Designing a minibinder against a Ribonuclease R winged-helix domain-containing protein

The target was a Ribonuclease R winged-helix domain-containing protein from the DPANN group, possibly one domain of it.

Target sequence: MIKEADNLRKNILKIIQKNANPISTQDISTELQKPWHSIQTRCLRLQIENKITGFRVGRINLWQAK

Starting binder sequence: DEDLEDEFDDFFWRMFRKVTEGSASASELRKAQRQFRKKIRKFERRARDKSGVSRVEHIIVHADEFLDDLIALAERKAD

Predicted complex (target, then binder):
């Protein structure tokens, strides 16, 4: 099975890992210049895979390294 | 649109909590998917232009992919 070489997923994980504080989907979207839903989908998958932790403040999704 | 994002976020967190904090079955998750599709269809009708319709369709595809991952997680937790 081809493990998808998803550069966006790698870059999202790097951004989350380098930040000391949680970072929102919108902030990641702005930094990488990629659509919000593209970022959100990958963050949700990373959370299900237990590679990042997510939580919600109001309607804002925040992501942080494990 | 922010309304569509809110509907998706509500769906995601409800389903994620049901799997991680409860013992939601695949059947329960698929029922929730059908209910979400019904709810989101009102946004599709209100949109009535190509951009709004495309965005609703994207959300539905995204929710379907997310549900597949959640079902896999729920099955791992069950045994």
């Amino acid at each position: 099975m081809i493990k998808e070489a998803d550069n966006l997923r790698k870059n999202i994980l790097k951004i989350i890992q380098k930040n000391a504080n949680p970072i929102s989907t919108q902030d990641i979207s702005t930094e990488l210049q990629k659509p919000w839903h593209s970022i959100q989908t990958r963050c949700l998958r990373l959370q299900i895979e237990n590679k990042i932790t997510g939580f919600r403040v109001g309607r804002i999704n925040l992501w942080q390294a494990k | 649109d922010e309304d569509l994002e809110d509907e998706f976020d509500d769906f995601f967190w409800r389903m994620f909590r049901k799997v991680t904090e409860g013992s939601a079955s695949a059947s329960e998750l698929r029922k929730a998917q059908r209910q979400f599709r019904k709810k989101i269809r009102k946004f599709e009708r209100r949109a009535r232009d190509k951009s709004g319709v495309s965005r609703v369709e994207h959300i539905i595809v995204h929710a379907d992919e997310f549900l597949d991952d959640l079902i896999a997680l729920a099955e791992r937790k069950a045994d």

All structures and outcomes here were computer predictions, not laboratory measurements.

The first variant was Phe66Ala, in the binder's third helix, where the phenylalanine had rested on target Leu44 and Ile48. Its predicted affinity was about the same as the starting design's, and it was not kept. Alanine still touched Leu44 but lost Ile48, suggesting that the ring was dispensable at this stage.

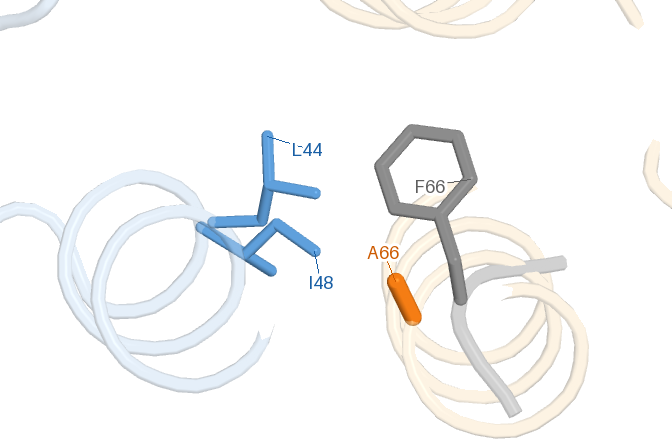
Phe66Ala beside target Leu44 and Ile48, with the old side chain gray, the new one orange and target residues blue. The close-ups each come from a single predicted structure, whose polar contacts are dashed; the text counts only contacts that most of the models share.

Glu5Val/Asp6Leu/Asp10Lys altered the first helix. Glu5 had lain against target Trp36, while Asp6 and Asp10 had formed salt bridges with target Arg59 and Arg56, respectively. Modelled affinity moved downward, and the starting design stayed. No reliable pose emerged. Removing acids and adding a lysine opposite arginines was a plausible cause, though the substitutions were not tested separately.

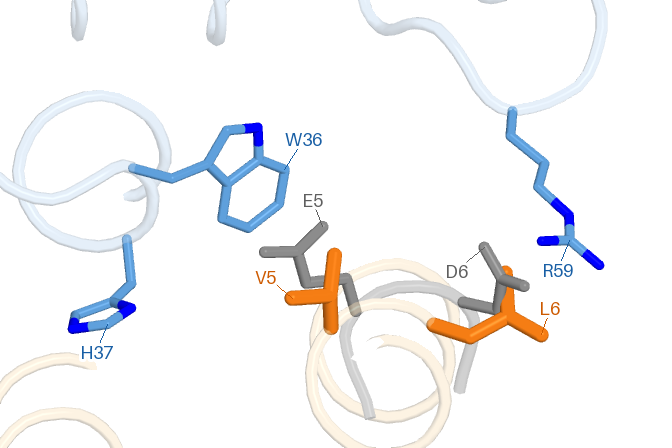
Glu5Val and Asp6Leu with target Trp36, His37 and Arg59.

Asp9Pro replaced a first-helix residue that hydrogen-bonded to target Gln40 and Asn61. Binding was predicted to go down, and the variant, which could not be placed with confidence, was dropped. Proline cannot make those side-chain bonds and may also have distorted the helix.

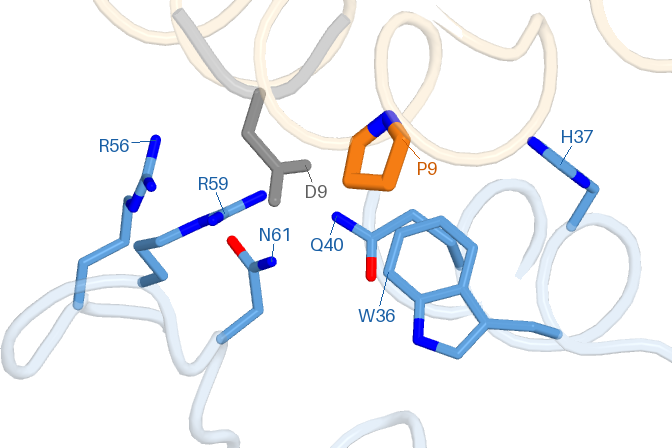
Asp9Pro near target Trp36, Gln40 and Asn61.

His62Val changed a third-helix residue that sat against target Thr41. Computed affinity was higher, and this became the running best. Valine touched both Thr41 and target His37, while binder Trp13 and Phe16 gained contact with target Leu44. The smaller side chain may have let the helices settle closer.

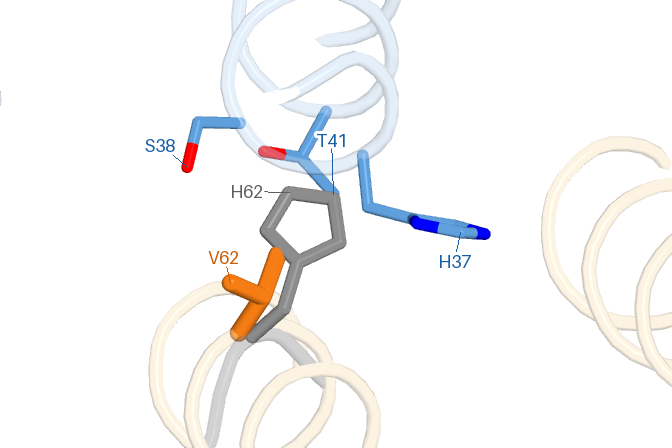
His62Val with target His37, Ser38 and Thr41, the old binder laid onto the new pose.

In Trp13Leu/Phe16Asn/Ile59Tyr, the original Trp13 had spread across target Leu44, Gln47, Gly54, Phe55, Arg56 and Trp63 and hydrogen-bonded to Asn61. Phe16 had touched target Leu44, Gln47 and Ile48, and Ile59 target His37. Predicted affinity fell sharply, and the variant was discarded. There was no dependable pose to inspect, but losing both aromatic rings probably removed much of the buried surface.

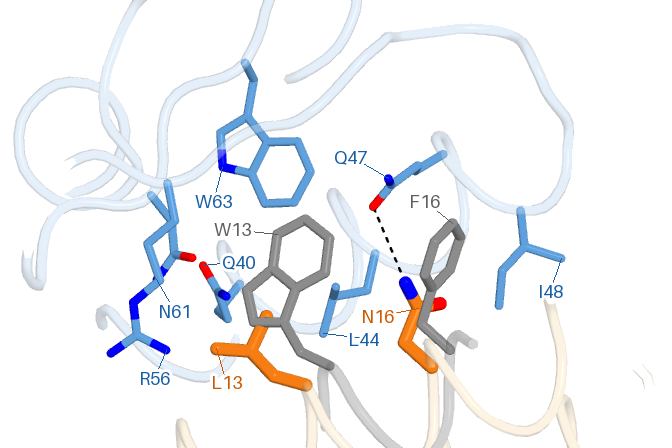
Trp13Leu and Phe16Asn among target Leu44, Gln47, Ile48, Asn61 and Trp63.

Asp9Asn returned to the aspartate that bonded to target Gln40 and Asn61 and by now also formed a salt bridge with Arg56. Binding was expected to go up greatly, and the substitution was carried forward. Asparagine kept the hydrogen bonds without the salt bridge, and binder Val19 reached target Ile48. A neutral amide, able to both donate and accept hydrogen bonds, may be less costly to bury here than a charge.

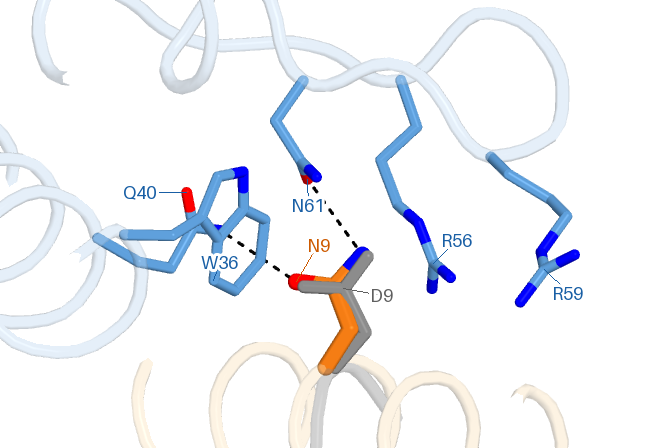
Asp9Asn with target Gln40, Arg56 and Asn61.

Asp6Asn/Asp10Trp/Arg76Val replaced the binder's salt-bridge partners for target Arg59 and Arg56, along with a third-helix arginine near the like charge of target Arg45. Modelled affinity was far lower than that of the running best, which stayed. The binder had no convincing pose. As in the earlier variant lacking both aspartates, the lost charge pairs were a likely but unisolated cause.

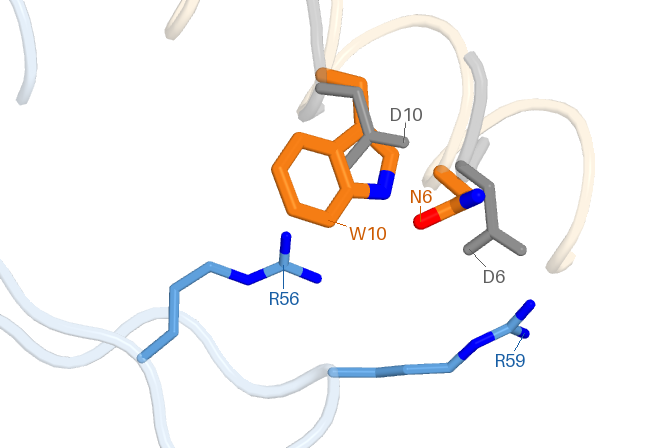
Asp6Asn and Asp10Trp opposite target Arg56 and Arg59.

Next came Glu5Gln/Arg55Asp/Val62Asp. Glu5 had by then hydrogen-bonded to target His37, binder Arg55 had sat in a loop without steady target contact, and Val62 had touched target His37 and Thr41. Predicted affinity moved upward, and all three were kept. Gln5 lay on target Trp36, and Asp55 made no lasting contact. Asp62 still touched Thr41, hydrogen-bonded to target His37 and Ser38, and formed a salt bridge with Arg42. That fit to a polar, positive site was the most visible explanation, although the gain belonged to the set.

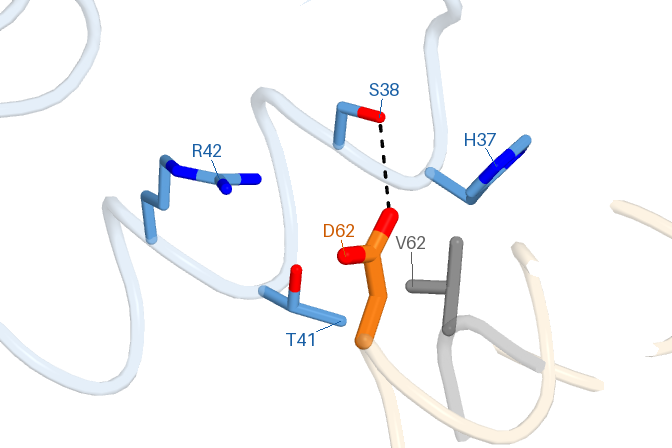
Val62Asp with target His37, Ser38, Thr41 and Arg42.

Asn9Tyr replaced the asparagine that rested on target Trp36 and bonded to Gln40 and Asn61. Binding was predicted to drop steeply, so Asn9 stayed. Tyrosine touched those residues and target Thr25 but lost the hydrogen bonds. The site seemed to need a compact polar group more than added surface.

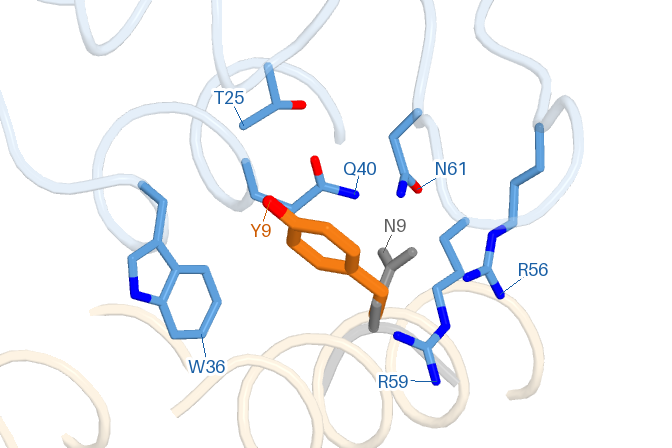
Asn9Tyr among target Thr25, Trp36, Gln40 and Asn61.

Glu2Arg/Phe16Tyr/Thr20Met lay entirely in the first helix. Glu2 had formed a salt bridge with target Arg59, Phe16 had touched target Gln47 and Ile48, and Thr20 had no stable contact. Computed affinity was higher, making this the running best. Tyr16 kept the same partners, Met20 did not engage the target, and Arg2 lay against Arg59 despite their like charges. These contacts did not explain the gain.

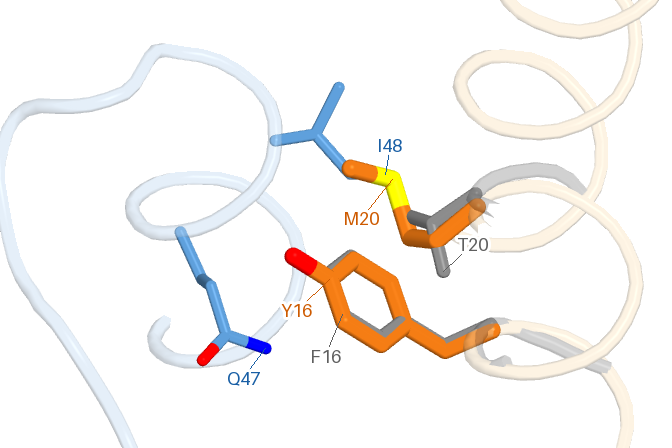
Phe16Tyr and Thr20Met near target Gln47 and Ile48.

His58Gly removed a third-helix side chain that no longer touched the target consistently. Modelled affinity hardly moved, and the running best was retained. Glycine grazed target His37, and binder Asp55 gained a hydrogen bond to it. Position 58 apparently contributed little.

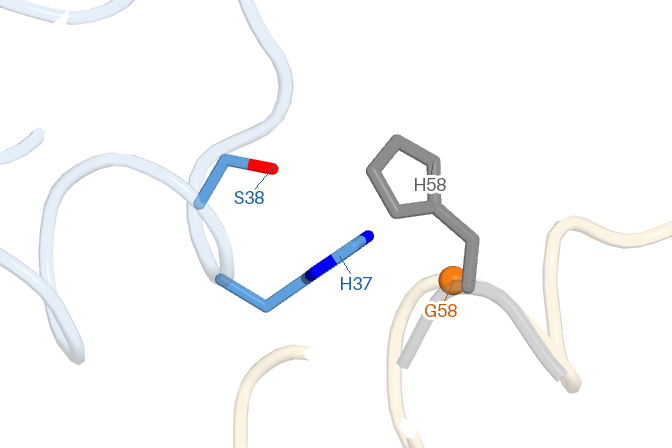
His58Gly near target His37 and Ser38.

Ala63Leu enlarged a third-helix residue that only brushed target Thr41. Binding was expected to go down substantially, and the variant was dropped. Leucine made no steady target contact, while binder Asn9 lost its packing on target Trp36, Trp13 on target Leu44, and Glu65 on target Arg45. The added bulk may have shifted the binder's helices.

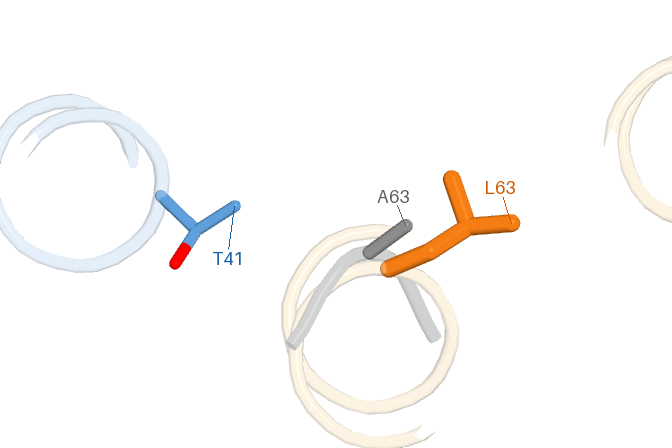
Ala63Leu beside target Thr41.

Trp13Leu/Asp62Thr/Leu70Phe changed the tryptophan lying across target Leu44, Gln47 and their neighbors, the aspartate bonded to target Ser38 and Arg42, and a leucine touching target Ile48. Predicted affinity was much lower, with no trustworthy pose, and nothing was kept. Both variants containing Trp13Leu had now fared badly, which pointed to the tryptophan without isolating it.

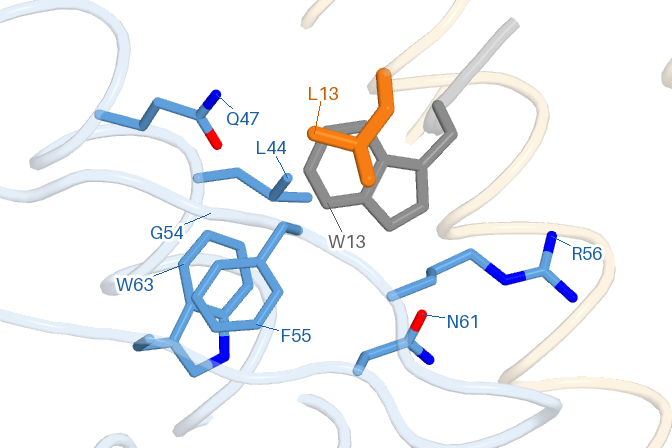
Trp13Leu among target Leu44, Gln47, Arg56, Asn61 and Trp63.

Asp69Val replaced a third-helix acid that formed a salt bridge with target Arg45 but also sat near target Glu49. Computed affinity moved downward, so Asp69 stayed. Valine touched target Ile48 instead, and binder Glu65 stopped packing against Arg45. The salt bridge was evidently worth more than the hydrophobic contact and any relief from repulsion.

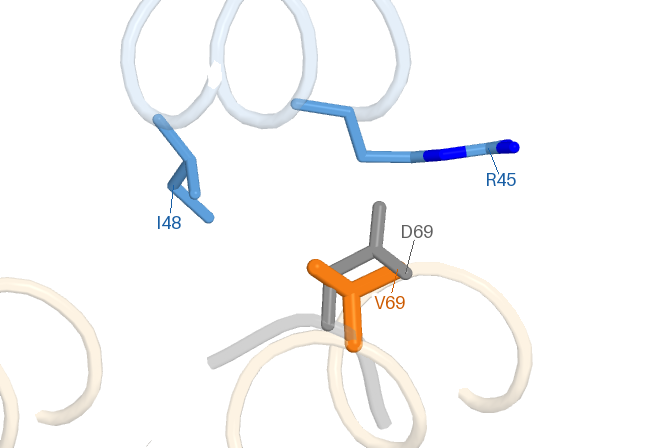
Asp69Val with target Arg45 and Ile48.

In Arg2Gln/Gln5Glu/Asp62Ala, the outgoing Arg2 and Gln5 had rested on target Arg59 and Trp36, and Asp62 had engaged target Ser38, Thr41 and Arg42. Binding was predicted to fall a long way, and the variant was set aside. Gln2 and Glu5 kept the same partners, whereas Ala62 retained only Thr41. Its lost polar bonds were the likeliest cause, though the other substitutions may have contributed.

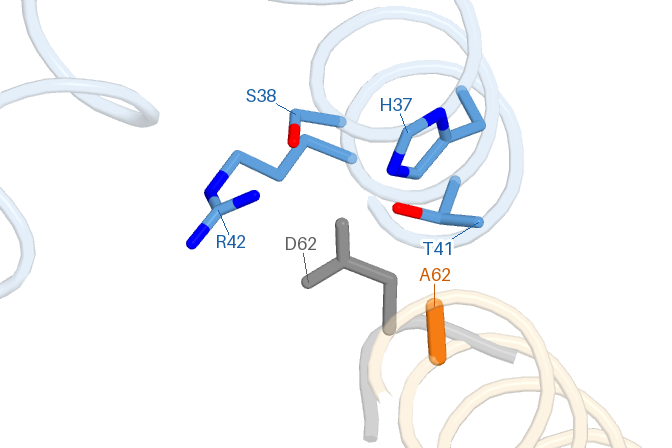
Asp62Ala with target His37, Ser38, Thr41 and Arg42.

Gln5Trp replaced the glutamine lying on target Trp36. Modelled affinity was essentially unchanged, and Gln5 was retained. Tryptophan touched both Trp36 and target His37, so the site apparently had room for a large ring without rewarding it.

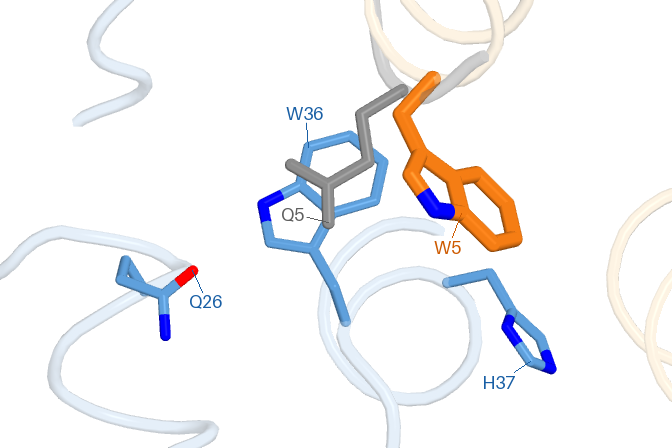
Gln5Trp near target Gln26, Trp36 and His37.

The best design overall carried Glu2Arg/Glu5Gln/Asp9Asn/Phe16Tyr/Thr20Met/Arg55Asp/His62Asp. It was predicted to bind far better than the starting design, with a confidently modelled interface.

Final binder sequence: DRDLQDEFNDFFWRMYRKVMEGSASASELRKAQRQFRKKIRKFERRARDKSGVSDVEHIIVDADEFLDDLIALAERKAD

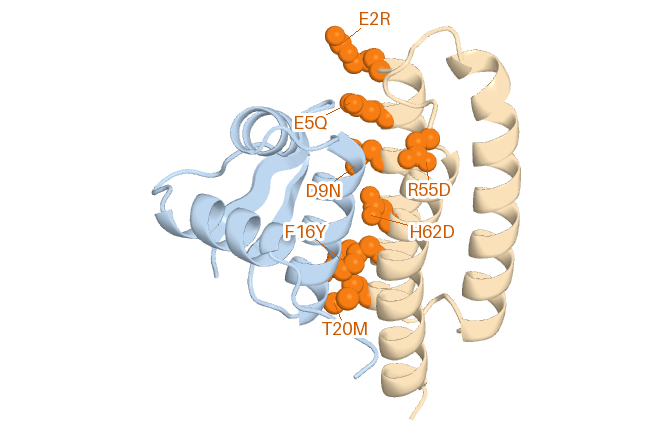
The final complex, with the target pale blue, the binder pale orange and side chains that differ from the start as orange spheres.

The predictions favored a binder whose first and third helices covered the target's hydrophobic Leu44 and Ile48 and met the surrounding arginines with acids. The clearest preference was at binder position 9, for a small neutral amide bonding to target Gln40 and Asn61. Asp69 opposite target Arg45 and a small residue at position 63 were also supported by single substitutions.

On the weaker evidence of combined substitutions, the predictions favored tryptophan at binder position 13, an aromatic ring at 16, aspartates at 6 and 10 facing target Arg59 and Arg56, and aspartate at 62 beside target Ser38 and Arg42. Positions 5, 58 and 66 tolerated the single changes tried. The changes to avoid were proline or tyrosine at 9, leucine at 63, valine at 69, and combinations that removed Trp13, Asp62 or both Asp6 and Asp10.